User: How can a nanobody grip a site where exposed hydrophobic side chains on helices lie among serines, glutamines and acidic residues? The target is an anti-sigma factor antagonist from Bacillaceae.

Target sequence: MIQLSYSISGEHIVIQLSGDLDIESTELIEQELIPMLEKYQSIRLDFEKVLFVDSSGIGILMFLVQTLQEQNKEITICNVTAEVMEVLKLLQIPEILGESIFA

Starting nanobody: QLQLVESGGGLVQAGGSLRLSCTASGSTIWMGWFRQGPGKEREFVAVILVIGGRTYYVDSVKGRFTISRDNAKNTLYLQMNSLKSEDTAVYYCAALDANSIPGLYWGKGTRVTVSS

Structure prediction before any mutation:
Amino acid sequence: MIQLSYSISGEHIVIQLSGDLDIESTELIEQELIPMLEKYQSIRLDFEKVLFVDSSGIGILMFLVQTLQEQNKEITICNVTAEVMEVLKLLQIPEILGESIFA
Amino acid sequence: QLQLVESGGGLVQAGGSLRLSCTASGSTIWMGWFRQGPGKEREFVAVILVIGGRTYYVDSVKGRFTISRDNAKNTLYLQMNSLKSEDTAVYYCAALDANSIPGLYWGKGTRVTVSS
Repeated sequence: MIQLSYSISGEHIVIQLSGDLDIESTELIEQELIPMLEKYQSIRLDFEKVLFVDSSGIGILMFLVQTLQEQNKEITICNVTAEVMEVLKLLQIPEILGESIFA
Repeated sequence: QLQLVESGGGLVQAGGSLRLSCTASGSTIWMGWFRQGPGKEREFVAVILVIGGRTYYVDSVKGRFTISRDNAKNTLYLQMNSLKSEDTAVYYCAALDANSIPGLYWGKGTRVTVSS
């Protein structure tokens, strides 16, 4: 189960994700996070406390990133652990989403 | 094991069109196309998310290539228009499977040659 906390500065928001990015995260991200982000122009996802990702979690992450990009918002992902980043790289995610998203 | 079978490659003159197909044997999170040109690294071309149908493209193909999927046939398509010699490559179907442990699977590739 993933938990979210927020830090807001003007039109910029930092979302700290904590826990596992998996099938149980999809409802939270689709129903709570995406609607809440409509009013911000710059979003940073802080992955420092993301411990595990599975296929469903990767799918919802990709959906989130593309949704925000289609709305012409700035989206970055920071503090990804080495273990999680290795999984993402093996699955070609940074190449698909854009290497510059990962800060 | 997820199986991916491509078809549709061939020889085409510059400015021409081809449509690639890829059939998957099981459920996927996304399907897409990568390519490897002569003496080059494999590069991302296009991806479609199975749920929601959202797409990503590499900049060099935007406006020329269209990725789409037929849900009923579990088949991915890449419509390639306005082909250029630099599009010459082996095109690989790729997919992230829907199992809880993530697995990336690749087809064997289909060759596209664009002649001037």

Reply: It has to cover the greasy surface while leaving the polar groups access to water or a hydrogen-bond partner. All structures and binding changes discussed here are computed predictions, not experimental observations. Numbering is sequential along each chain and follows no antibody scheme. Each variant is built on, and compared with, the best design so far, called the incumbent.

User: What does Asn99Gly do in the binder's CDR3 loop?

Reply: It ranks worse, so the starting design stays. Asn99 makes a backbone hydrogen bond to target Ser55, whereas the variant has no reliable pose. Glycine still has a backbone to offer, so the cost may come from a floppier loop.

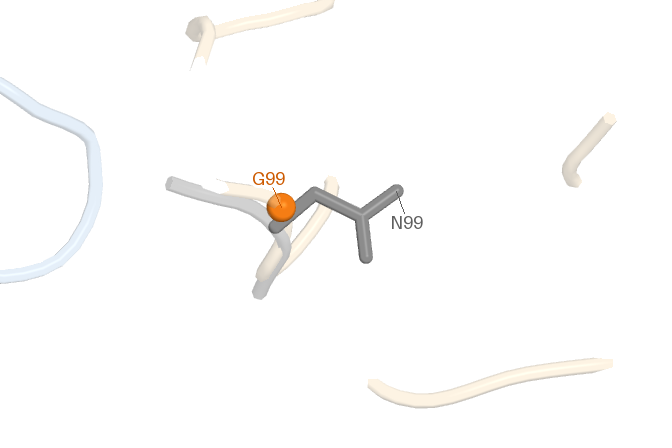
Asn99Gly, with old in gray and new in orange; target residues, blue in the close-ups, are too distant to appear here. Throughout, dashed lines are the polar contacts of just the one model drawn; the text goes by what most predictions agree on, which may be fewer bonds.

User: And Trp30Phe, in CDR1?

Reply: This variant is predicted to bind better and becomes the incumbent. Tryptophan rests against target Met62 and Ile96; phenylalanine keeps both and also reaches Ile93. The smaller ring probably settles more snugly into this hydrophobic patch.

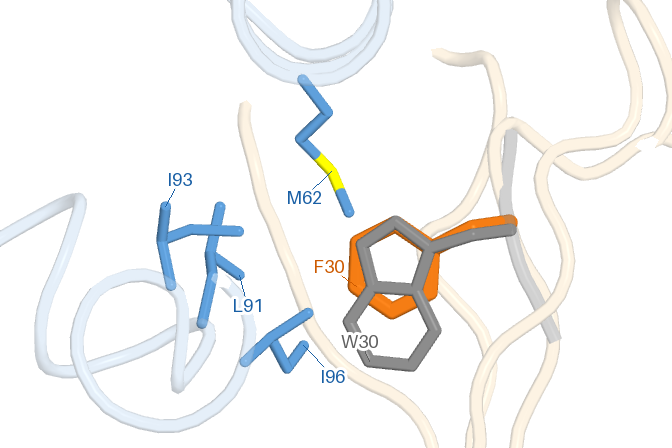
Trp30Phe beside target Met62, Leu91, Ile93 and Ile96.

User: What about Tyr56Leu + Leu104Gly?

Reply: The pair ranks far worse. Tyr56, just past CDR2, hydrogen-bonds to the backbone of target Met62 and lies against Gln66, Ile96 and Leu97. Binder Leu104, in CDR3, covers target Leu91 and Gln92. The variant cannot be placed with confidence. Both substitutions remove packing surface, and their effects cannot be separated.

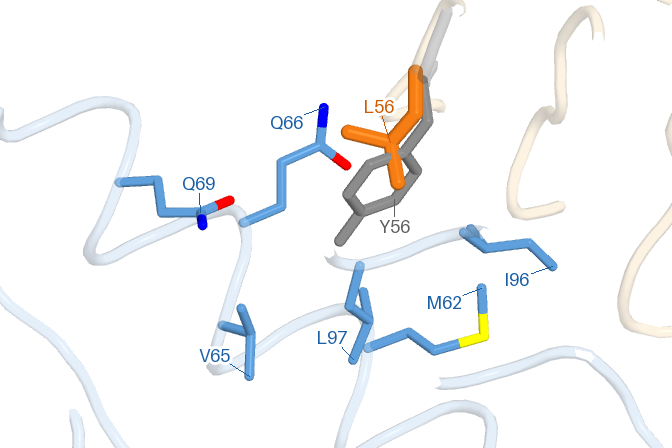
Tyr56Leu, laid onto the earlier design's pose, near target Met62, Gln66, Ile96 and Leu97.

User: How does Arg54Phe + Pro102Phe fare?

Reply: The predicted effect is positive, and both are carried forward. In CDR2, Phe54 keeps arginine's packing against target Phe63, Gln66, Thr67 and Glu70, but gives up the hydrogen bond to Thr67 and the salt bridge with Glu70. In CDR3, Pro102 meets target Asp54 and Val87, while Phe102 only grazes Leu90.

Binder Ile101 gains contact with target Leu91, although binder Thr55 and Tyr56 lose hydrogen bonds. These contacts do not readily explain the gain, and neither substitution can be credited alone.

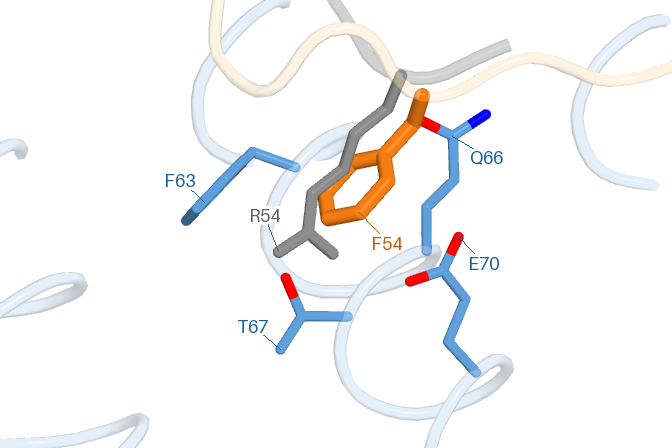
Arg54Phe with target Phe63, Gln66, Thr67 and Glu70.

User: What happens with Ile29Asp + Leu96Gly?

Reply: They are predicted to destabilize the complex greatly. Asp29 in CDR1 still touches target Ser55, but Gly96 in CDR3 loses leucine's hold on target Ser55, Ile58 and Leu91. Binder Phe30 shifts from target Ile93 and Ile96 toward Ser55 and Ile58, and binder Phe44 loses its backbone hydrogen bond to target Glu95. A cavity left by leucine could drive this rearrangement, though the new charge may also contribute.

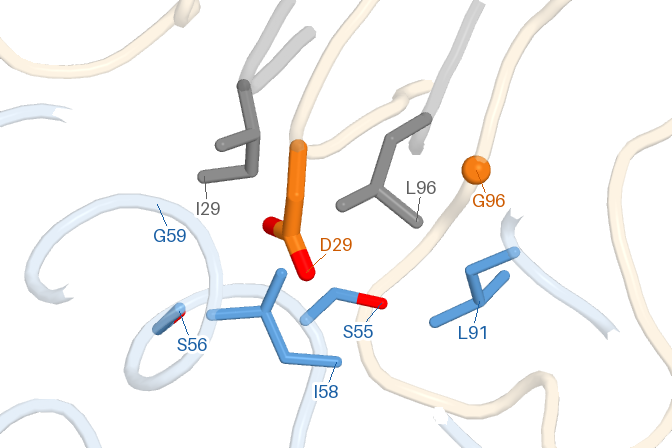
Ile29Asp + Leu96Gly near target Ser55, Ser56, Ile58 and Leu91.

User: And Gly52Asp, in CDR2?

Reply: By the model, it is far less likely to bind. Gly52 only brushes target Phe63, and no dependable pose emerges with aspartate. The turn may need glycine's backbone freedom, or a carboxylate may sit poorly beside the aromatic ring.

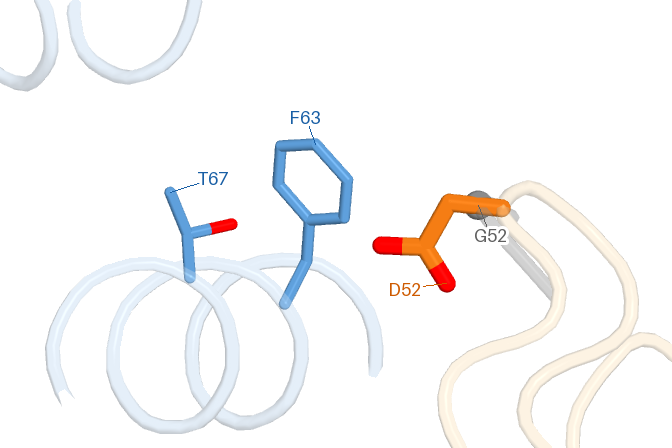
Gly52Asp, laid onto the earlier design's pose, with target Phe63 and Thr67.

User: What does Ile101Leu do?

Reply: It ranks far worse. Ile101 in CDR3 nestles against target Asp54, Ser55, Val87 and Leu91, while leucine merely skims Asp54 and Ser55. The two side chains are isomers, which suggests that shape matters here beyond hydrophobicity.

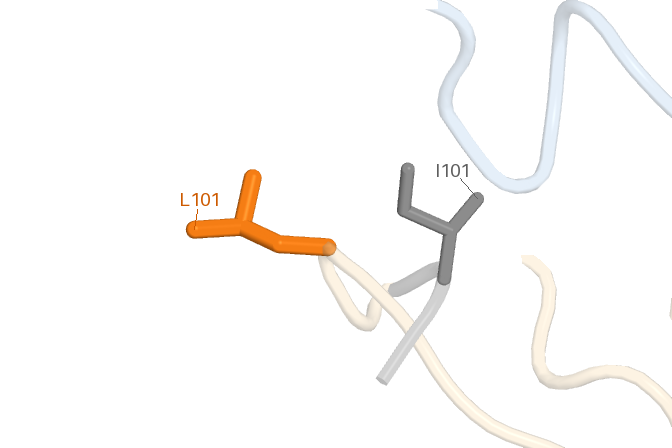
Ile101Leu, with the old binder laid onto the new pose and no target residue near enough to draw.

User: What about Phe30Trp + Phe54Leu?

Reply: This variant is predicted to bind worse. Trp30 loses target Ile93, and Leu54 keeps target Phe63 and Gln66 but not Thr67 or Glu70. Elsewhere, hydrogen bonds rearrange and binder Leu96 leaves target Ile58. The result agrees with the earlier preference for Phe30, but leucine's share is unknown.

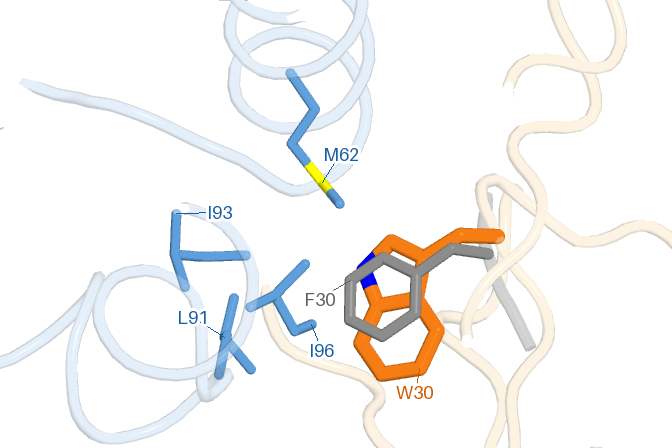
Phe30Trp beside target Met62, Leu91, Ile93 and Ile96.

User: How does Asn99Ile compare?

Reply: Its predicted effect is strongly negative. In the incumbent, Asn99 hardly reaches target Ser55, and the variant has no trustworthy pose. So slight a contact explains little; isoleucine's branching next to the backbone may distort CDR3.

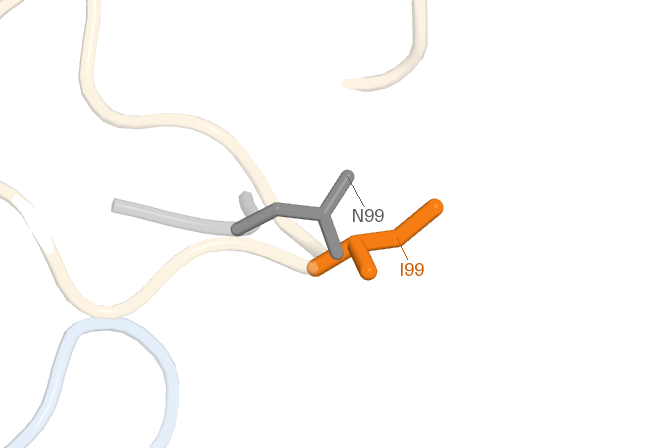
Asn99Ile, with no target residue close enough to show.

User: And Phe30Met + Gly103Leu?

Reply: Together they rank far worse. Phe30 sits on target Met62, Ile93 and Ile96, and binder Gly103 in CDR3 lightly touches target Leu90 and Leu91. The variant's placement is uncertain. Trading a rigid ring for a flexible chain could be costly, as could crowding the loop with leucine.

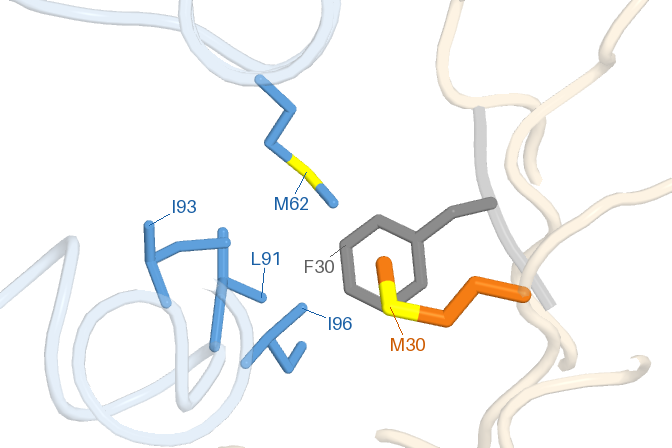
Phe30Met with target Met62, Leu91, Ile93 and Ile96.

User: What comes of Val47Ile + Asn99Leu?

Reply: Predicted binding is about the same, so neither is kept. Framework position 47 contacts target Ile96 with either side chain. Leu99 has no lasting target contact, while binder Tyr56 regains its bond to the target Met62 backbone and its packing on Gln66. Unless Ile47 masks a loss, position 99 tolerates leucine, which, like asparagine, branches farther from the backbone than isoleucine does.

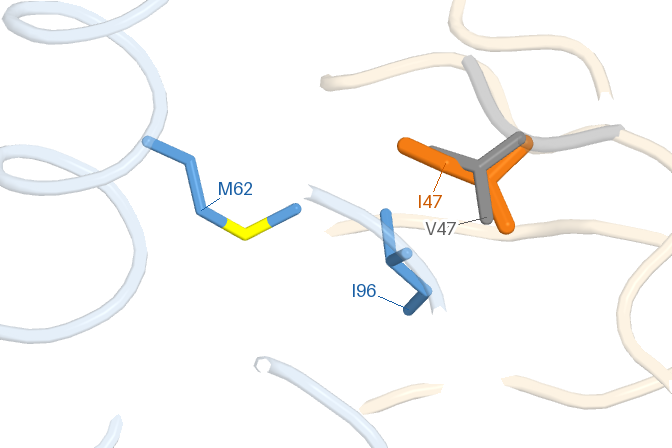
Val47Ile near target Met62 and Ile96.

User: What about Leu96Tyr?

Reply: The model makes it much less likely to bind. Leu96 fits against target Ser55, Ile58 and Leu91, and tyrosine yields no convincing pose. Its long, polar-tipped ring is probably too large for that space.

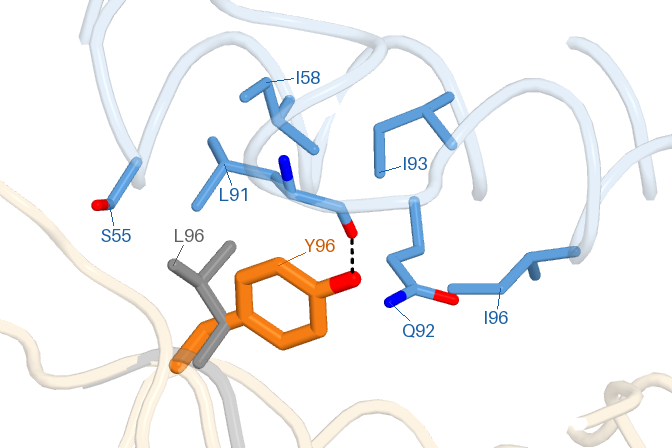
Leu96Tyr among target Ser55, Ile58, Leu91 and Ile93.

User: And Ile29Val?

Reply: It ranks about level, and the incumbent stays. Valine meets target Ser55 just as isoleucine does, so the extra carbon seems dispensable.

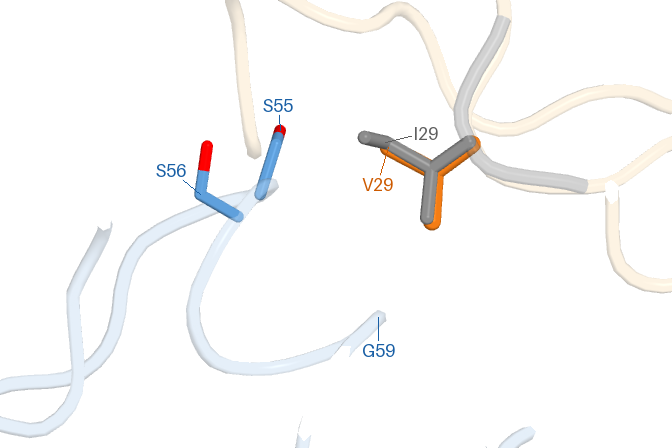
Ile29Val with target Ser55, Ser56 and Gly59.

User: What does Ile29His do at the same position?

Reply: It is predicted to bind far worse. Histidine keeps target Ser55 and adds Ser56, but binder Ile101 loses target Leu91. A bulkier, more polar residue here may disturb the seating of CDR3.

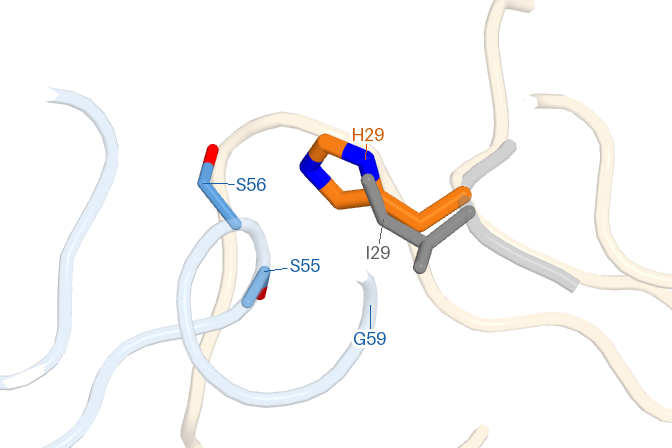
Ile29His with target Ser55, Ser56 and Gly59.

User: How does Ile29Val + Phe54Gly fare?

Reply: It ranks far better and becomes the incumbent. Val29 keeps target Ser55. Gly54 gives up the ring's packing on target Phe63, Gln66, Thr67 and Glu70, and only grazes Gln66. Binder Leu49 moves from target Phe63 to Gln66, and binder Tyr56 now lies against Gln66 and hydrogen-bonds to its backbone.

Since Ile29Val alone is neutral, Phe54Gly is the likely source of the gain, at least alongside valine. Removing the side chain may let its neighbors settle against the target helix.

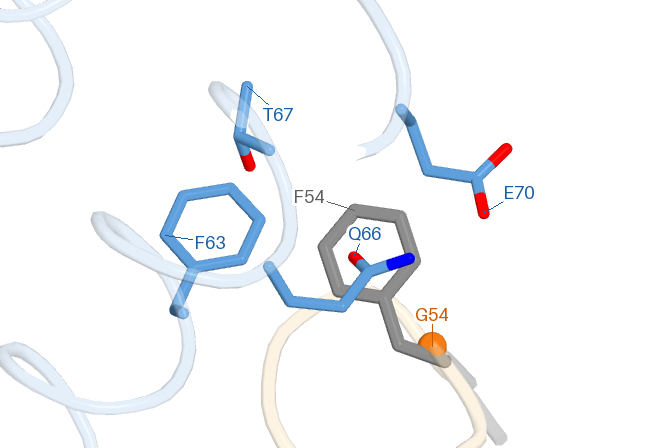
Phe54Gly with target Phe63, Gln66, Thr67 and Glu70.

User: What about Ile51Arg, in CDR2?

Reply: The predicted effect is neutral, and it is not carried forward. Arginine preserves the contact with target Phe63 and adds a salt bridge to target Glu30. The cost of stripping water from the charges may cancel their attraction.

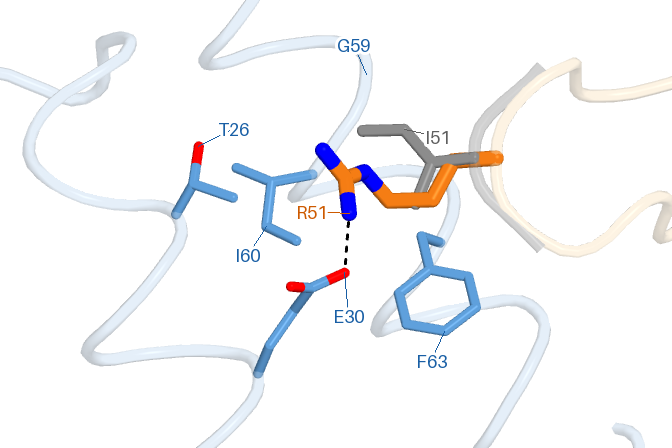
Ile51Arg near target Glu30, Ile60 and Phe63.

User: And Ser100Thr, in CDR3?

Reply: The ranking is essentially unchanged, so serine stays. Both residues make a backbone hydrogen bond to target Ser55, which an added methyl group apparently leaves undisturbed.

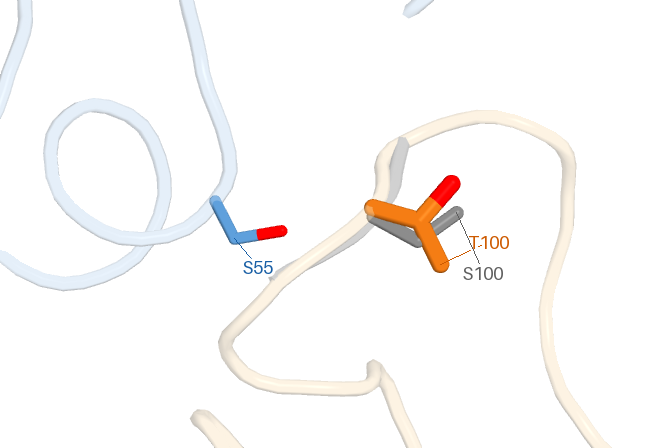
Ser100Thr beside target Ser55.

User: Which design is best overall?

Reply: The one carrying Ile29Val + Trp30Phe + Arg54Gly + Pro102Phe, which ranks far better than the start and has a confidently predicted interface.

Its sequence: QLQLVESGGGLVQAGGSLRLSCTASGSTVFMGWFRQGPGKEREFVAVILVIGGGTYYVDSVKGRFTISRDNAKNTLYLQMNSLKSEDTAVYYCAALDANSIFGLYWGKGTRVTVSS

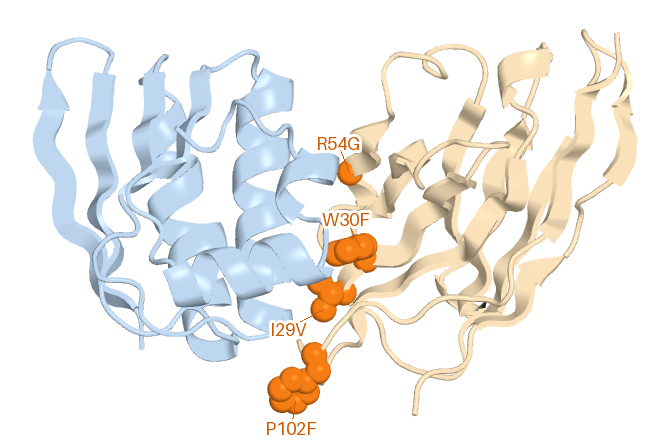
The whole final complex, with the target pale blue, the binder pale orange and side chains that differ from the start as orange spheres.

User: What does this target want from a binder?

Reply: The predictions favor a closely fitted hydrophobic center: binder Phe30 on target Met62, Ile93 and Ile96; binder Leu96 on target Ile58 and Leu91; and binder Ile101 on target Val87 and Leu91. The binder's Phe44, Val47 and Leu104 extend that surface. At the polar edges, binder Tyr56 hydrogen-bonds to target Gln66 and Gln69, while binder Asp97 and Ser100 make backbone bonds to target Ser55.

On the binder, they also favor valine or isoleucine at 29 and glycine at 52 and 54. They argue against histidine at 29, aspartate at 52, tyrosine at 96, glycine or isoleucine at 99, and leucine at 101. Shrinking Tyr56, Leu96 or Leu104 looks risky too, though that evidence comes only from paired substitutions. Salt bridges at the rim appear optional, and shape seems to count for more in predicted binding.